# Recognizing a strand surface on a spore coat protein U domain

A surface of β-strands rich in small side chains gives a binder little to grip. Nonpolar groups must fit closely, while polar groups that lose their water need new partners. This was the problem posed to a nanobody by a site on a spore coat protein U domain-containing protein from Novosphingobium. All structures and effects described here came from a predictive model and may not match real binding.

Target sequence: MRGLTRLLSASAMVAAFSLGASAAQAQATDPGLEQLYLVGDAPAACVISAPRASNAQNATFAADTIGSGQVTITQLVDNETAQARASSIELDFPVVCNGSHSVVVRSANGGLQRGGASTAGSGGGFSEFLAYTVGIDWAGNAIARQSDAGAATIQSSDPARGDLAIRISTPAGGGPLVAGQYNDSIVVELIPAN

Starting nanobody: QVKLEESGGGLVQAGRSLRLSCAASEHLDSLFFIGWFRQAPGKERESVAVIFPRSGALSYADSVKGRFTISRDNAKKTLYLQMNSLKPEDTAVYYCAALGRGPGGLISWGQGTQVTVSS

The two are predicted to dock like this:
Amino acid sequence: MRGLTRLLSASAMVAAFSLGASAAQAQATDPGLEQLYLVGDAPAACVISAPRASNAQNATFAADTIGSGQVTITQLVDNETAQARASSIELDFPVVCNGSHSVVVRSANGGLQRGGASTAGSGGGFSEFLAYTVGIDWAGNAIARQSDAGAATIQSSDPARGDLAIRISTPAGGGPLVAGQYNDSIVVELIPAN
Amino acid sequence: QVKLEESGGGLVQAGRSLRLSCAASEHLDSLFFIGWFRQAPGKERESVAVIFPRSGALSYADSVKGRFTISRDNAKKTLYLQMNSLKPEDTAVYYCAALGRGPGGLISWGQGTQVTVSS
């Protein structure tokens, strides 16, 4: 059985050795030499762990049982104006990637979207949608995006370990928000390169 | 919450340059990021150029790489955007934005400054 393809990915600097017959011919003045080749394969992988929340303002974080978490904005609107109240939270994900990789962060709705039917609508300057800002900092690379500007991608050519920092902030002000529950989801992917 | 005030917008011919300034009410090193976004009529607000003060990382939109340069003066609490080789497609309202860190960690926007690039 040949493991030759696994040796192509290894950085093993192992002296060549042959198993076998050299021991049969040793003399008192000849040094005995045996060489042992050690081989192993490390497949490309990224590992991401549950995040820590920090520096929260008007927001809380709770881990979810399905391997994700929930950010809850404590008070989405100002009680007097129904305009958005600012919120922010930082999530730090422990990450290890053993090769080149990318980080992709994507919003499902492009922002906080009001659920349910809207028969009263968004007339009179009311809104049913709130875009927010995402800052992403990973391994010396960083990007800031609005939630409705499509996926954010960070490329890393080197292995890296540490915290993937994602900071989410919703703005204050704007048009008043229609009553209801506002939702979005953010998917964070670590994609190893082949 | 940090207060931001932009200046330096105006009408310029294509191929020319402008420099935008953003005065901040706080030291820039206390921010998670500070940068420039823009919004053209009928389009979403997009990131243009951003500084992450603690790591020193810079981020540019692909459409402006090589033409725009973001910089700062920490003593003056001022962010700059040098816009060279301007194109009509750069026409937009340019906003300074900052995301604070720690207890003041909220997004702040300036009022915006109009940049119009004529062909």

Numbering is sequential along each chain and follows no antibody scheme. Every change was made in the nanobody and compared with the current lead, initially the starting design.

## 1. L28I/F33Y/P53F

In CDR1, Phe33 rested against target Thr133 and Ala144, while Leu28, like Pro53 in CDR2, made no persistent contact. The combination was predicted to be strongly deleterious, and no reliable binding mode emerged. Burying a tyrosine hydroxyl may have been costly, but the changes were not separated.

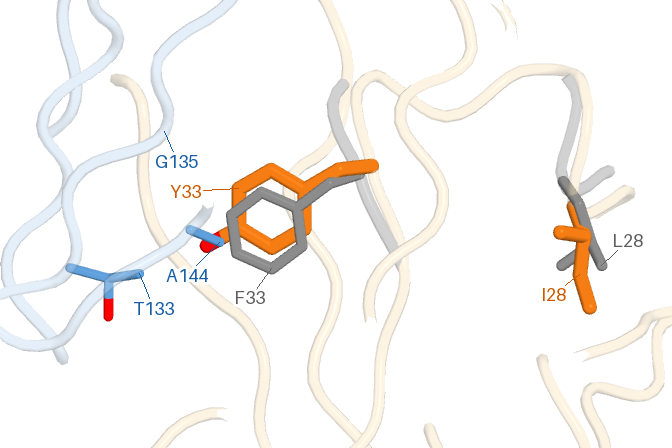
F33Y and L28I overlaid on the lead's pose near target Thr133, Gly135 and Ala144, with old side chains gray, new ones orange and target residues blue. Here and below, any dashes link polar atoms that lie close in one sampled model; the description keeps to bonds found in a majority of the models.

## 2. F33L/S59F/G105A

Alongside the Phe33 contact, this variant altered Ser59 in CDR2, hydrogen-bonded to the backbone of target Ala142, and Gly105 in CDR3, whose backbone bonded to target Ser88. Predicted binding was greatly reduced, with no dependable placement. Losing the ring, losing the hydroxyl or restricting the glycine's backbone could each have contributed.

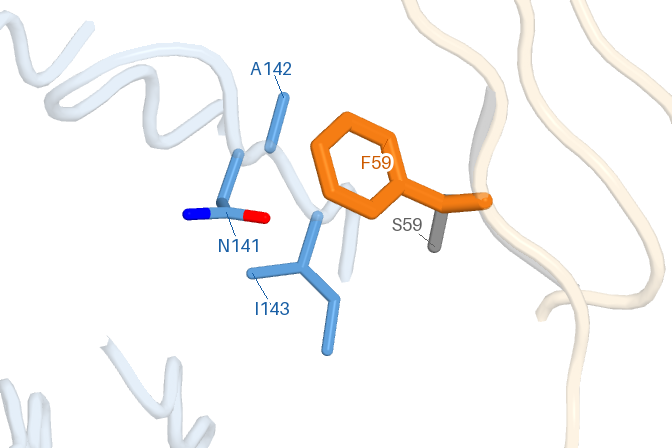
S59F overlaid on the lead's pose beside target Asn141, Ala142 and Ile143.

## 3. F32L/S55Y/L106F

Phe32 in CDR1 lay against target Gly135 and Arg167, Ser55 in CDR2 grazed target Asp137, and Leu106 in CDR3 met target Gln57, Ala86 and Ser87. These changes were predicted to be highly deleterious, leaving the complex uncertain. Removing one ring and adding others may have spoiled the fit in several places.

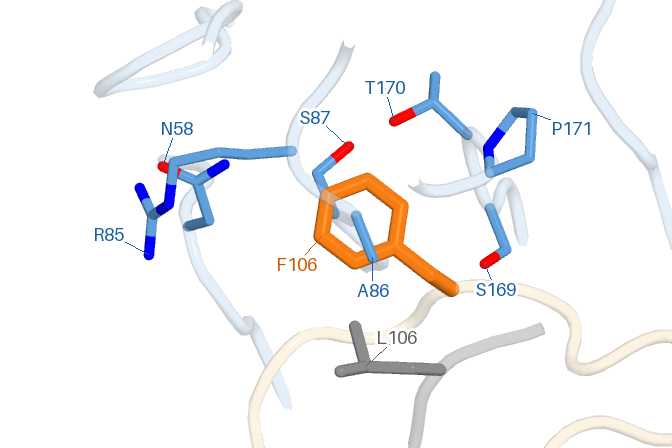
L106F overlaid on the lead's pose near target Ala86, Ser87 and Pro171.

## 4. R101K/P103K/L106P

Within CDR3, Arg101 brushed target Arg167, Pro103 had no lasting partner, and Leu106 covered the patch around target Ala86. Predicted binding was sharply reduced, and the nanobody could not be placed reliably. Moving a proline and adding positive charge could have reshaped the loop, though no single change could be blamed.

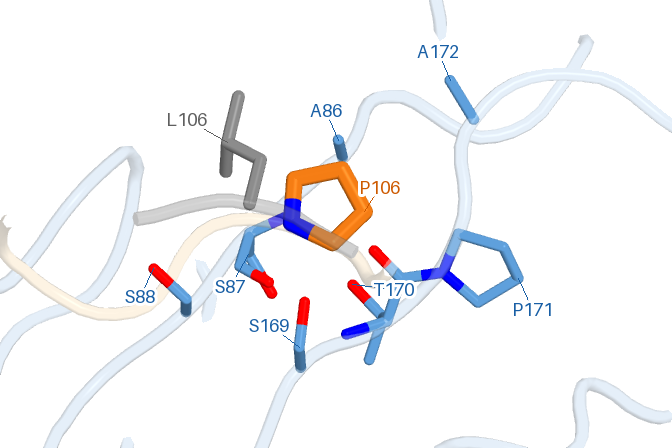
L106P overlaid on the lead's pose near target Ala86, Ser87 and Ser88.

## 5. S55K

Ser55 sat just within reach of target Asp137. Lysine was predicted to be strongly deleterious and gave no credible complex. A nearby opposite charge was apparently not enough, perhaps because the position suited a short side chain.

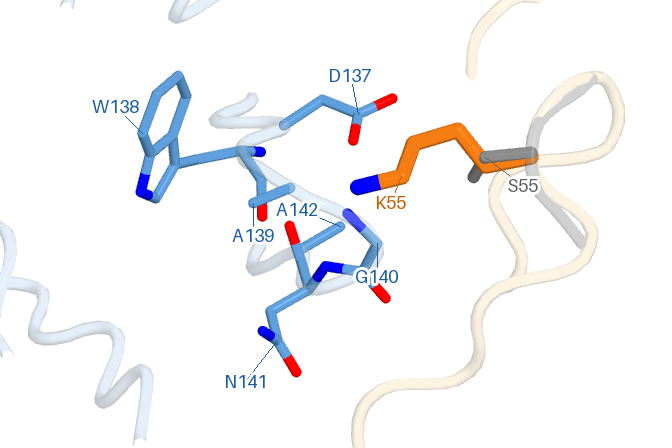
S55K overlaid on the lead's pose near target Asp137, Gly140 and Ala142.

## 6. F33P/L99V/I107S

Phe33 changed along with two CDR3 residues. Leu99 leaned on target Arg167, and Ile107 covered target Thr133, Ser169 and Pro171 while its backbone bonded to that serine. Predicted binding was much reduced, without a trustworthy pose. Each replacement was smaller, so lost nonpolar packing was a plausible cause.

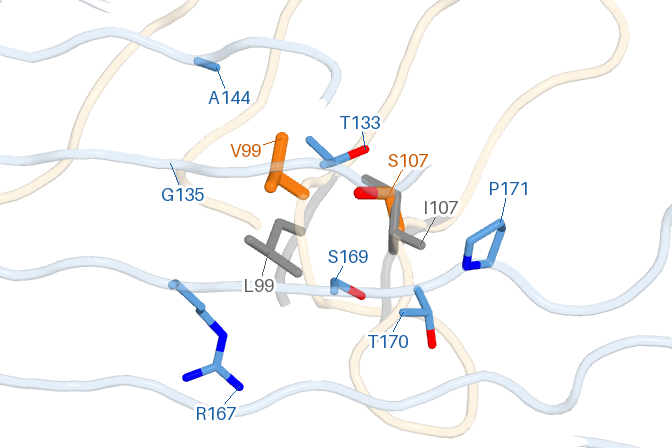
I107S and L99V overlaid on the lead's pose near target Thr133, Arg167, Ser169 and Pro171.

## 7. R101H

Arg101 made only glancing contact with target Arg167. Histidine was predicted to be severely deleterious, and the binding mode became uncertain. That slight contact did not explain the loss, although arginine's reach or charge may have mattered with target Glu90 nearby.

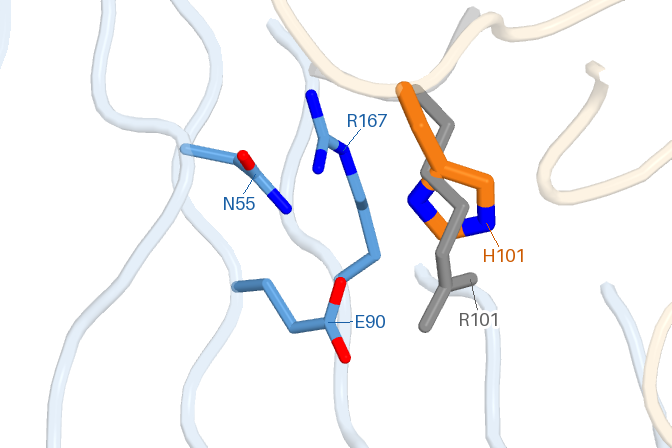
R101H with target Asn55, Glu90 and Arg167.

## 8. G102D/G105F/I107T

In CDR3, Gly102 skimmed target Asn55 and Arg167, Gly105 bonded to target Ser88, and Ile107 lay over the patch around target Ser169. Predicted binding was greatly reduced, with no reliable arrangement. The loop may have needed its glycines to turn, or threonine may have been too small and polar.

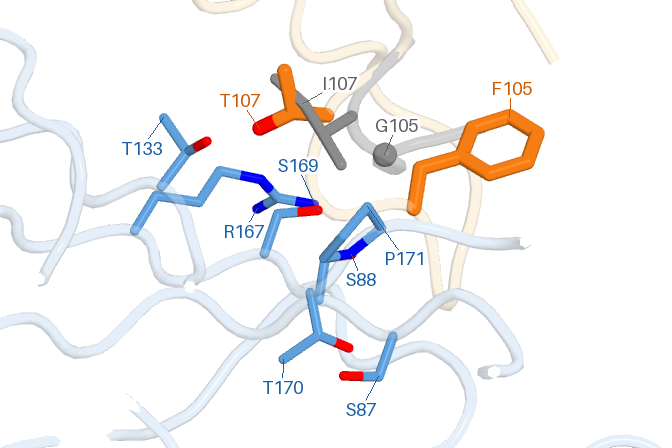
I107T and G105F overlaid on the lead's pose near target Ser88, Thr133, Ser169 and Pro171.

## 9. A57S/R101K/L106P

Ala57 in CDR2 lightly touched target Gly140 and Ala142, Arg101 grazed target Arg167, and Leu106 met target Gln57, Ala86 and Ser87. The set was predicted to be strongly deleterious, and its placement was unresolved. It shared R101K/L106P with variant 4, casting suspicion on that pair without distinguishing its members.

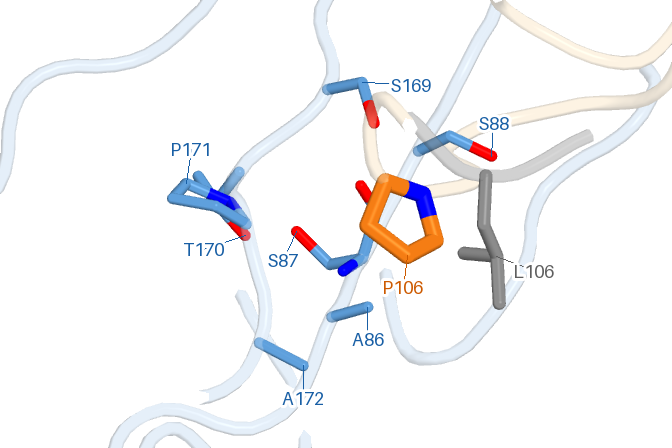
L106P overlaid on the lead's pose near target Ala86, Ser87 and Ser88.

## 10. L31F

Leu31 in CDR1 had no persistent contact with the target. With phenylalanine here, predicted binding was greatly improved, and this variant became the current lead.

Phe31 also lacked a steady partner, so direct contact did not explain the gain. Its neighbors did reach further, Phe32 now including target Ala165 and Phe33 target Gly135. The new ring may have supported a CDR1 shape that presented them better.

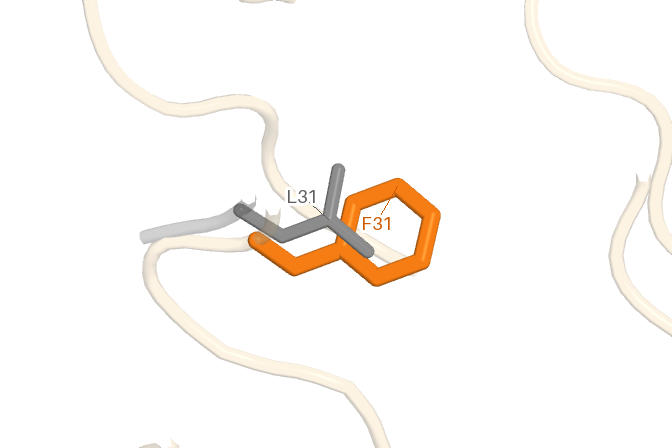
L31F, with no target residue close enough to be drawn.

## 11. D29S

Asp29 in CDR1 likewise had no lasting target partner. Serine was predicted to be essentially neutral, and the L31F design remained the lead. Ser29 also made no steady contact, suggesting that the charge here mattered little.

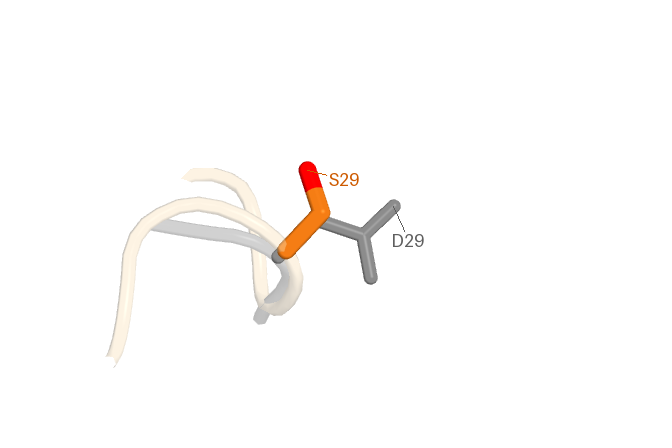
D29S, with no target residue near enough to be shown.

## 12. F32S

In the current lead, Phe32 lay across target Gly135, Ala165 and Arg167. Predicted binding was sharply reduced by serine, and no convincing complex remained. Glycine and alanine leave room for a broad ring to approach a strand, and arginine offers it a flat face. Serine probably could not fill that space.

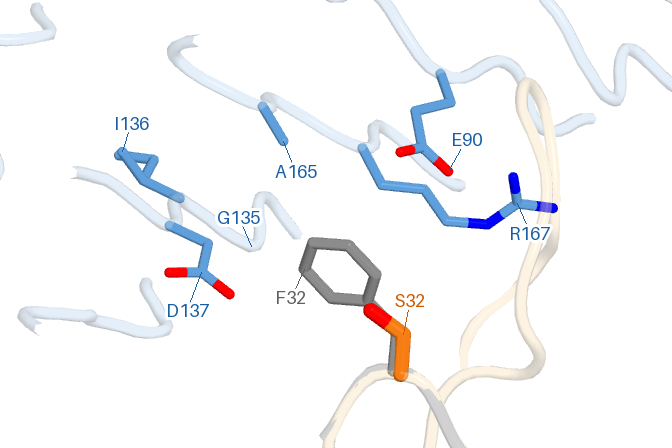
F32S overlaid on the lead's pose near target Gly135, Ala165 and Arg167.

## 13. F33V/G104V/I107V

Phe33 covered target Thr133, Gly135 and Ala144, Gly104 in CDR3 grazed target Gln57, and Ile107 met target Thr133, Ser169 and Pro171. The valines were predicted to be highly deleterious, leaving the pose undefined. Thinner packing around target Thr133 or a stiffer loop could have been responsible.

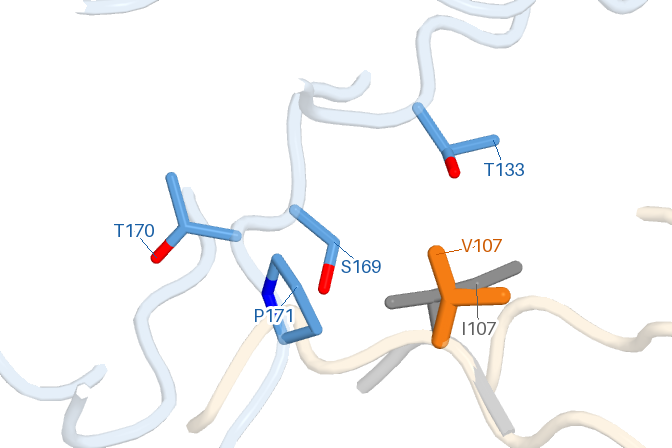
I107V overlaid on the lead's pose near target Thr133, Ser169 and Pro171.

## 14. P103K

Pro103 in the current lead only brushed target Asn55. Lysine was predicted to be strongly deleterious, with no dependable binding mode. Proline may have mattered mainly by constraining CDR3, or the added charge may have been unwelcome near target Arg167. Either could also have contributed in variant 4.

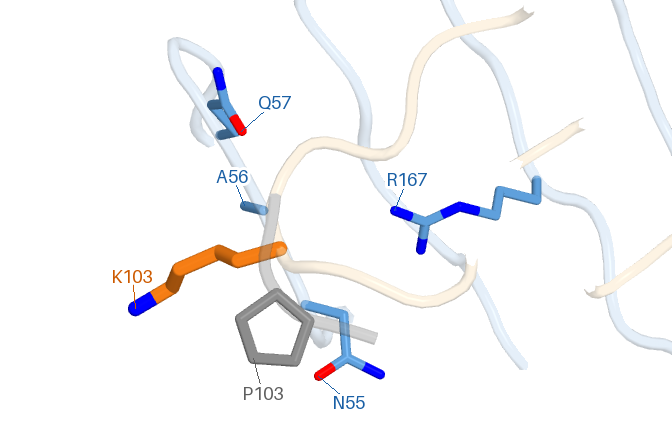
P103K overlaid on the lead's pose near target Asn55, Gln57 and Arg167.

## 15. L28I/D29S/L106P

Leu28 and Asp29 had no steady target contacts, while Leu106 rested on target Gln57, Ala86 and Ser87. Predicted binding was improved, and all three changes were carried forward alongside L31F.

Ile28 and Ser29 still had no lasting partners. Pro106 kept the leucine's contacts and added target Ser88. Nanobody Arg101 gained a salt bridge to target Glu90, while Gly105 lost its backbone hydrogen bonds to target Ser88 and Arg167.

Proline may have reset the loop in favor of the salt bridge, but the credit could not be assigned. D29S alone had been predicted to be neutral, and the contributions of L28I and L106P were not isolated. The earlier L106P variants had lacked both Arg101 and Phe31, so its effect probably depended on context.

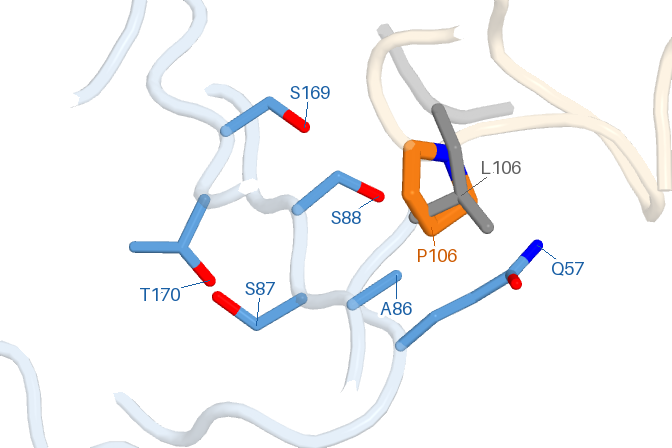
L106P with target Gln57, Ala86, Ser87 and Ser88.

## What the predictions favor at this site

The best design carried L28I/D29S/L31F/L106P. Its interface was modelled with confidence, and its predicted binding was greatly improved over the start.

Final nanobody: QVKLEESGGGLVQAGRSLRLSCAASEHISSFFFIGWFRQAPGKERESVAVIFPRSGALSYADSVKGRFTISRDNAKKTLYLQMNSLKPEDTAVYYCAALGRGPGGPISWGQGTQVTVSS

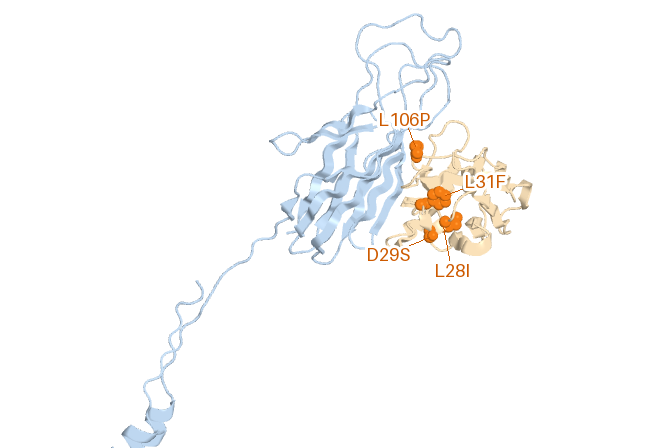
The final complex, with the target pale blue, the nanobody pale orange and side chains that differ from the start as orange spheres.

The predictions favored broad nonpolar side chains over the target's small strand residues. Nanobody Phe32 covered target Gly135, Ala165 and Arg167, and Phe33 covered target Thr133, Gly135 and Ala144. Phe31 appeared to help indirectly. Nanobody Phe37, Val50, Phe52 and Trp109, never varied, extended the packing along target Ala142 to Gln146.

Short hydroxyl side chains supplied hydrogen bonds, from nanobody Ser47 and Ser59 to the target backbone and from Ser55 to target Asp137. In CDR3, the favored arrangement placed Leu99 against target Arg167, Arg101 with target Glu90, Pro106 by target Ala86 to Ser88, and Ile107 over target Thr133, Ser169 and Pro171. Backbone hydrogen bonds from nanobody Gly100, Gly102 and Ile107 completed the fit.

The clearest changes to avoid, each predicted to be strongly deleterious alone, were F32S, S55K, R101H and P103K. Replacing Phe33, Ile107 or the CDR3 glycines was also disfavored, though only tested in combinations. Even residues with little target contact deserved care, probably because they shaped the loops that carried the interface.